Mutating a nanobody against a bacterial DUF2007 domain-containing protein

Target, the DUF2007 domain-containing protein: MDKNIRIAVLNNEFEAQLLEAALNEQQIAHHLECYHDLAYDGIFQLQRGWGAVYASEADRLTVIQIIEEIRKIPQENDEIDN

Starting nanobody, numbered sequentially along its chain: QVQLVESGGGLVQAGGSLRLSCAASGATSRITAWTWFRQAPGKEREFVAAVQDGDGRTTYLPSVKGRFTISRDNAKNTVYLQMSSLKPEDTAVYYCGGITFPRSASPGLTTYWGQGTQVTVSS

This is the structural model for those sequences.
Amino acid sequence: MDKNIRIAVLNNEFEAQLLEAALNEQQIAHHLECYHDLAYDGIFQLQRGWGAVYASEADRLTVIQIIEEIRKIPQENDEIDN
Amino acid sequence: QVQLVESGGGLVQAGGSLRLSCAASGATSRITAWTWFRQAPGKEREFVAAVQDGDGRTTYLPSVKGRFTISRDNAKNTVYLQMSSLKPEDTAVYYCGGITFPRSASPGLTTYWGQGTQVTVSS
């Protein structure tokens, strides 16, 4: 019996969208929770990101590695190396 | 390999509109998501918009949501960014990106970038 655990907080919708595409491609069971669904209650903390990803403990390392790769995308430089 | 070529940039007055195009060639069938990023002088590269290859879902930088629309023409292998209600703070070089996700156990993503197209919004 697999139980989903909270693997990581996601910083923005771009991360979440790309993570979901990657996890679907690798057929990894997951659930994404967007904090916007909770924020209309007025009880949600301001310092939270976009939301969180849930998956099994068995997939935890893989999910974290994918997130780290996604986060590298904005940091890439187009400089031509010599 | 994938090649991306942006076009459609230029000088426009505040409140104006531009449509950027990104023509893709090569092994594009493995692109998972298409994206636009922008970089103003002295600033970090900033995400603008993305569209997913499969279901067509779109994501936008909050400050451009409602003003910019990303779209894809699958038949022409072209991605567009329709920009409306342009503001001086939208001035930047706009880069088209294609993101692949390898099917192996390796978590490495590959990102292909175009050379960029300049958008300048005068006040």

All structures and effects on binding below were computed from models of the complex, and none was measured.

The first step made L109T and T111S in CDR3, which in silico lowered affinity for the target. The nanobody's L109 had rested against target residues E69, I70 and I73, while its T111 only grazed I73 and E76. The variant could not be placed reliably on the target. Both new side chains were smaller and more polar, and probably covered the isoleucines less well. The starting design remained the running best.

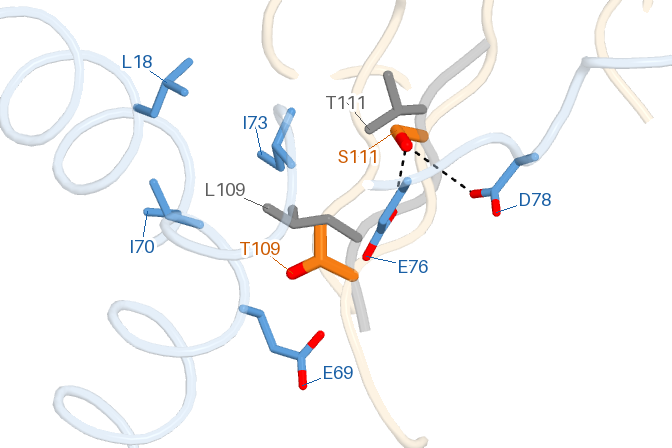
L109T and T111S near target I70 and I73, with old side chains in gray, new ones in orange and target residues in blue. The close-ups each come from a single predicted structure, whose polar contacts are dashed; the text counts only contacts that most of the models share.

The next step combined T59P in CDR2 with I99E, G108V and L109F in CDR3, and predicted binding strength fell below that of the running best. No dependable pose emerged. The nanobody's T59 had hydrogen-bonded to target Q17, which a proline side chain cannot do, and its I99 had lain against target L18 and I73, an unwelcoming place for a charge. Either loss could have mattered, as could the added bulk at positions 108 and 109.

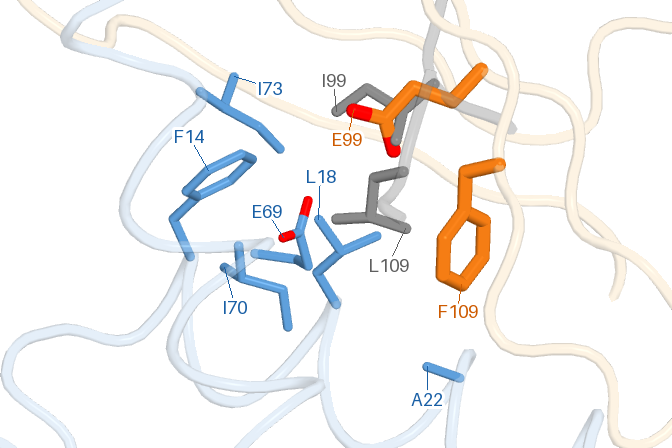
L109F and I99E, laid onto the earlier design's pose, near target L18, I70 and I73.

Once T59R, F101M and R103S were in the sequence, computed affinity was lower. In the running best, T59 had met target E13, F14 and Q17, F101 had covered target A22, and R103 had formed a salt bridge with target E25. Serine could not supply that charge, and arginine may have been too long for position 59, but the variant had no trustworthy pose in which to check.

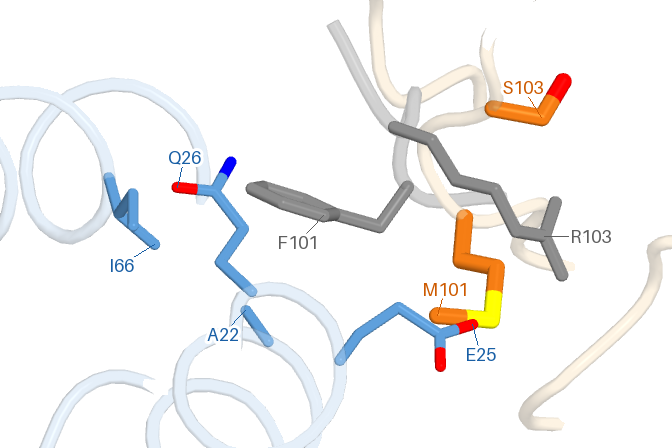
F101M and R103S, laid onto the earlier design's pose, near target A22 and E25.

Introducing T32I in CDR1, T58I in CDR2, and F101N and S104D in CDR3 was predicted to lower binding, and left the placement uncertain. The nanobody's T32, T58 and S104 had only skimmed the target. Suspicion therefore fell on F101N, which put a polar amide where a ring had covered the methyl group of target A22.

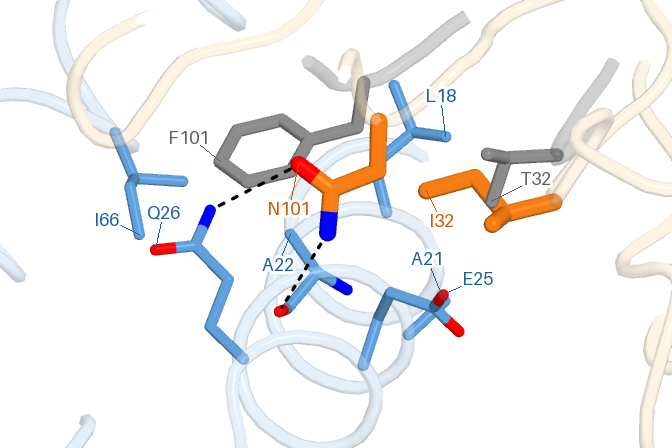
F101N and T32I near target A21, A22 and E25.

The pair F101N and P102T weakened the modelled interaction, again without a credible pose. The nanobody's P102 had hardly reached target Q26, although replacing a proline can loosen a loop. A second setback with asparagine suggested that position 101 needed a nonpolar side chain, without isolating the effect.

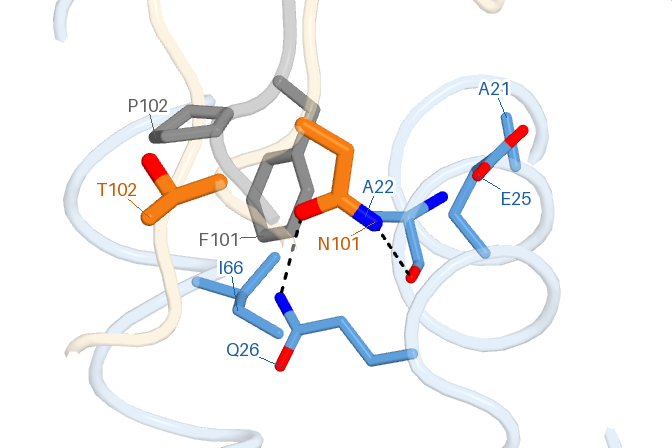
F101N and P102T near target A22, E25 and Q26.

In models of the complex, a variant with T35Y in CDR1 and Q52H and T59R in CDR2 bound less favorably than the running best. The nanobody's T35 had brushed target F14, its Q52 had leaned on Q17, and its T59 had touched both. Larger side chains may have crowded this patch, although no convincing pose was found. Like the preceding variants, this one was set aside.

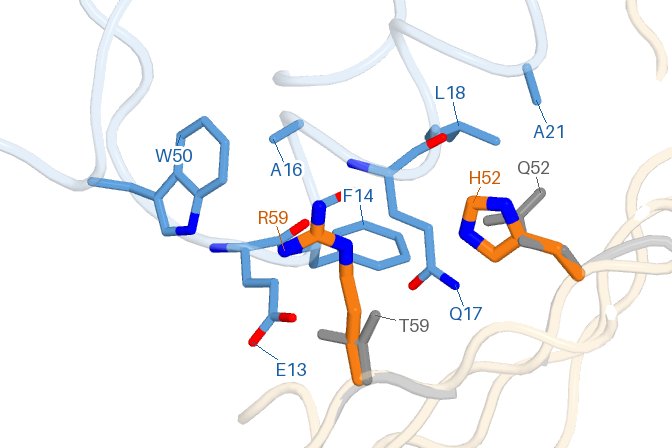
T59R and Q52H, laid onto the earlier design's pose, near target E13, F14 and Q17.

In silico, Q52L in CDR2 together with G108Y in CDR3 raised affinity by a large margin. The nanobody's L52 kept the contact with target Q17. Its G108 had scarcely touched target E69, whereas Y108 spread across Q26, T62, Q65, I66 and E69, with a backbone hydrogen bond to E69. Nanobody residues P102 and R103 gained backbone hydrogen bonds to target Q26, while T59 traded its hydrogen bond with Q17 for packing and P107 withdrew from Q65. A tyrosine can bury nonpolar surface while tolerating polar neighbors, making it the likelier contributor, though it was not tested alone. Both mutations were carried forward.

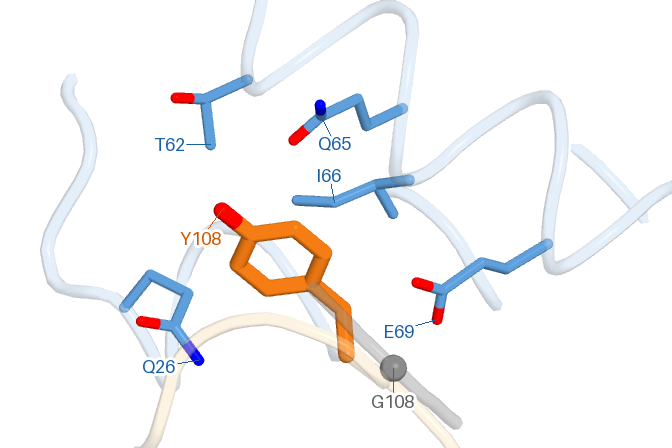
G108Y among target Q26, T62, Q65, I66 and E69, with the old nanobody laid onto the new pose.

With T35L, R57L, T59A and S106Y, predicted binding strength was below that of the new running best. The nanobody's L35 gained contact with target F14, and L57 lay against target E13 and Q17 in place of the arginine's salt bridge to E20. However, A59 retained only a faint touch on F14 where threonine had met E13, F14 and Q17, and Y106 added little. The smaller side chain at 59 plausibly left this patch underfilled.

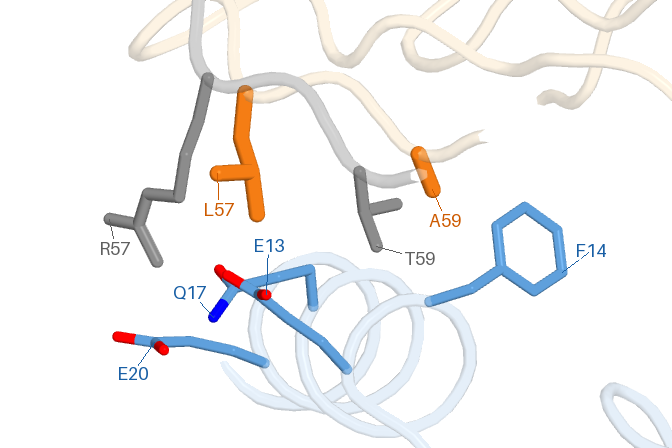
T59A and R57L near target E13, F14, Q17 and E20.

Once T100K, P107S, Y108L and T111V were in CDR3, expected affinity was lower. The nanobody's L108 still met target Q65, I66 and E69 but no longer reached Q26 or T62. The loop also lost its packing and salt bridge with target E25 and the hydrogen bond from P102 to Q26. V111 settled against target I73, while K100 and S107 made no lasting contact. A looser hold by the loop as a whole may have outweighed the gains.

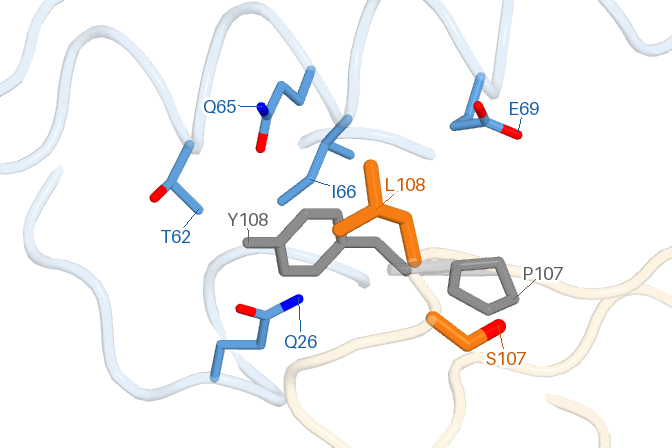
Y108L and P107S near target Q26, T62, Q65, I66 and E69.

Introducing T58E, P102L, P107S and T111V left predicted binding about the same, so none was kept. The nanobody's V111 again engaged target I73, and its T59 regained the hydrogen bond to target Q17. Against this, L102 and R103 lacked the backbone bonds to target Q26, and R103 lost its salt bridge to E25. E58 and S107 contributed little contact. Gains and losses apparently cancelled.

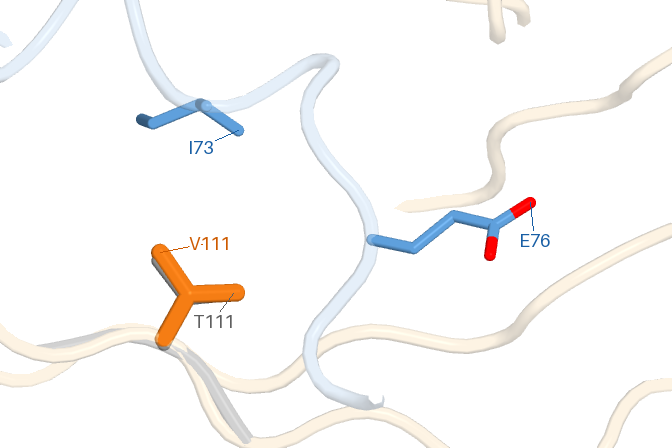
T111V near target I73 and E76.

The combination of T32N, R57K, P107S and Y108L also left the modelled interaction roughly unchanged and was not adopted. The nanobody's L108 retained only target E69 from the tyrosine's broad footprint, and K57 lacked the salt bridge to target E20. N32 and S107 made glancing contacts, and I99 gained packing against target I73. The contacts did not explain why so much could be lost at so little cost, but the result showed that Y108 was not indispensable in every setting.

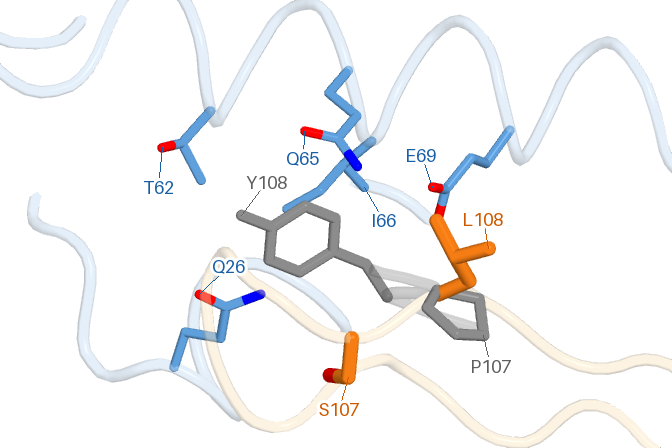
Y108L and P107S beside target Q65, I66 and E69.

In models of the complex, the variant with R57K, F101L and P102L bound more favorably than the running best. The nanobody's K57 lay along target Q17 instead of pairing with E20. L101 kept the phenylalanine's contacts with target A21, A22 and E25, though not L18, and L102 preserved the backbone bond to target Q26. Elsewhere, nanobody T35 closed onto target F14, S106 hydrogen-bonded to E69, and Y108 exchanged packing for a hydrogen bond with Q65. The leucines may have let CDR3 seat itself better. All three mutations were carried forward.

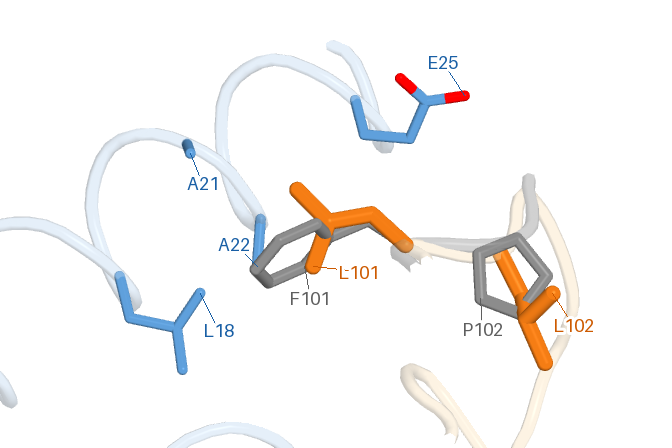
F101L and P102L near target L18, A21, A22 and E25.

In silico, P107L with L109F lowered affinity. The nanobody's L107 stayed as peripheral as the proline had been. F109 reached target L18, A22 and I66 and kept E69 and I70, but gave up I73. Nanobody I99 picked up that isoleucine, while framework residue F37 lost it and S106 lost its bond to target E69. The larger ring seemed to disturb its neighbors despite touching more of the target.

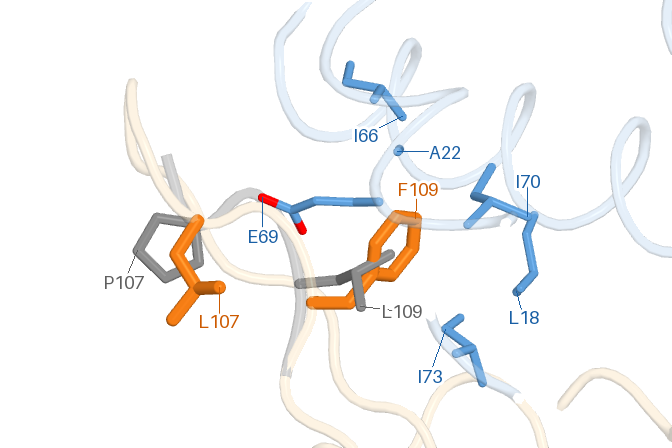
L109F and P107L near target L18, A22, I66, E69, I70 and I73.

Predicted binding strength with T32N, G54A, T100R and T111V was higher than for the running best, and all four were retained. The nanobody's N32 just reached target E25, and A54 and R100 had no persistent target contact. V111 packed against target I73, which threonine had only grazed, and Y108 recovered its packing with target Q65. Exchanging a hydroxyl for a methyl suited the isoleucine, but V111 had made that contact in earlier variants that did not improve, so the other mutations or the altered loop probably mattered too.

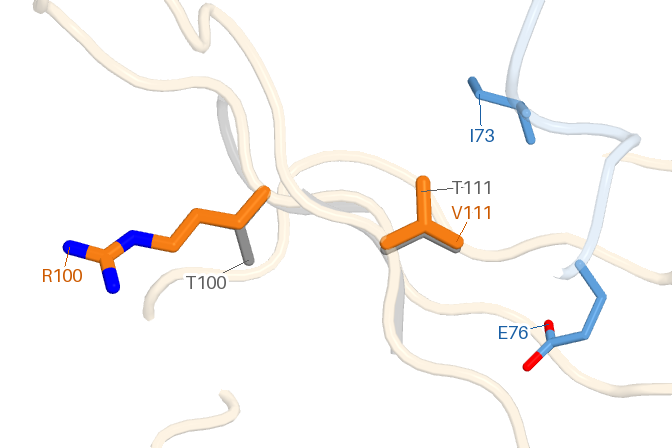
T111V and T100R, with target I73 and E76.

Once T58L and L101W were in the sequence, computed affinity was lower. The nanobody's L58 lost a marginal contact with target Q17. W101 touched the same target residues as the leucine in the running best, namely L18, A21, A22 and E25. Nanobody T35 and I99 came away from target F14, and Y108 lost its hydrogen bond to Q65 as S106 gained one. The bulky indole may have propped the interface open.

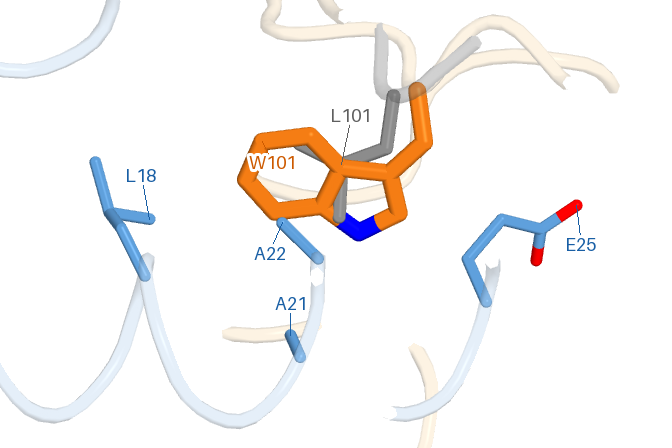
L101W against target L18, A21, A22 and E25.

Introducing A50T, T58W and P107V was predicted to lower binding. The nanobody's T50 met target F14 as alanine had, while W58 and V107 stayed at the margins. L52 gained target A21 and K57 a backbone bond to Q17, but T35 left F14 and S106 lost its bond to E69. The larger residue at 50 may have crowded target F14, although the contacts did not settle the cause.

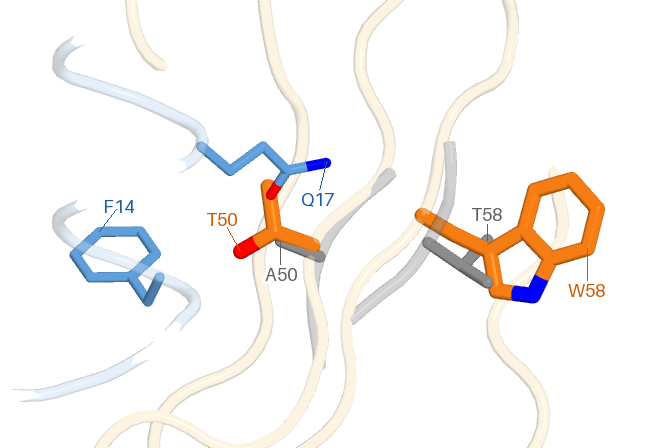
A50T and T58W near target F14 and Q17.

The best design overall carried T32N, Q52L, G54A, R57K, T100R, F101L, P102L, G108Y and T111V. It had a confidently modelled interface and was predicted to bind far better than the starting nanobody.

Its sequence: QVQLVESGGGLVQAGGSLRLSCAASGATSRINAWTWFRQAPGKEREFVAAVLDADGKTTYLPSVKGRFTISRDNAKNTVYLQMSSLKPEDTAVYYCGGIRLLRSASPYLTVYWGQGTQVTVSS

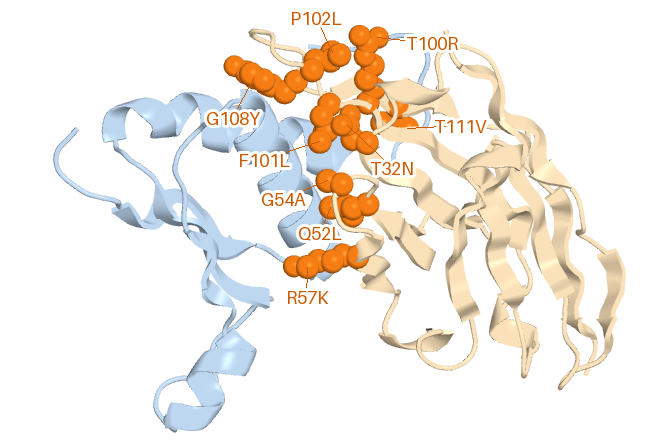
The whole final complex, with the target in pale blue, the nanobody in pale orange and side chains that differ from the start as orange spheres.

The predictions favored a binder that covered the target's nonpolar helical surface with closely fitted side chains. Target F14 was enclosed by nanobody T35, F37, F47, A50, T59 and I99, with L52 alongside on target Q17. Target L18, A21 and A22 suited a medium-sized hydrophobic residue, leucine, at nanobody position 101. Target I70 was met by L109, and I73 by F37, L109, V111 and W113. Tyrosine at 108, spanning target Q26, T62, Q65, I66 and E69, accompanied the largest predicted gain.

Around this core, the models favored hydrogen bonds from the nanobody's 102 backbone to target Q26, from R103 to E25 and Q27, and from S106 and the backbone at 108 and 109 to E69. Framework R45 and W113 engaged target E76. The initial salt bridges to target E20 and E25 appeared dispensable.

Mutations were always tested in groups, so the cautions are inferences. The predictions argued against replacing nanobody T59 or L109, putting a charge at 99, using asparagine or tryptophan at 101, and enlarging 35 or 50 beside target F14. Bulk added at peripheral positions such as 58 and 107 brought no useful contact.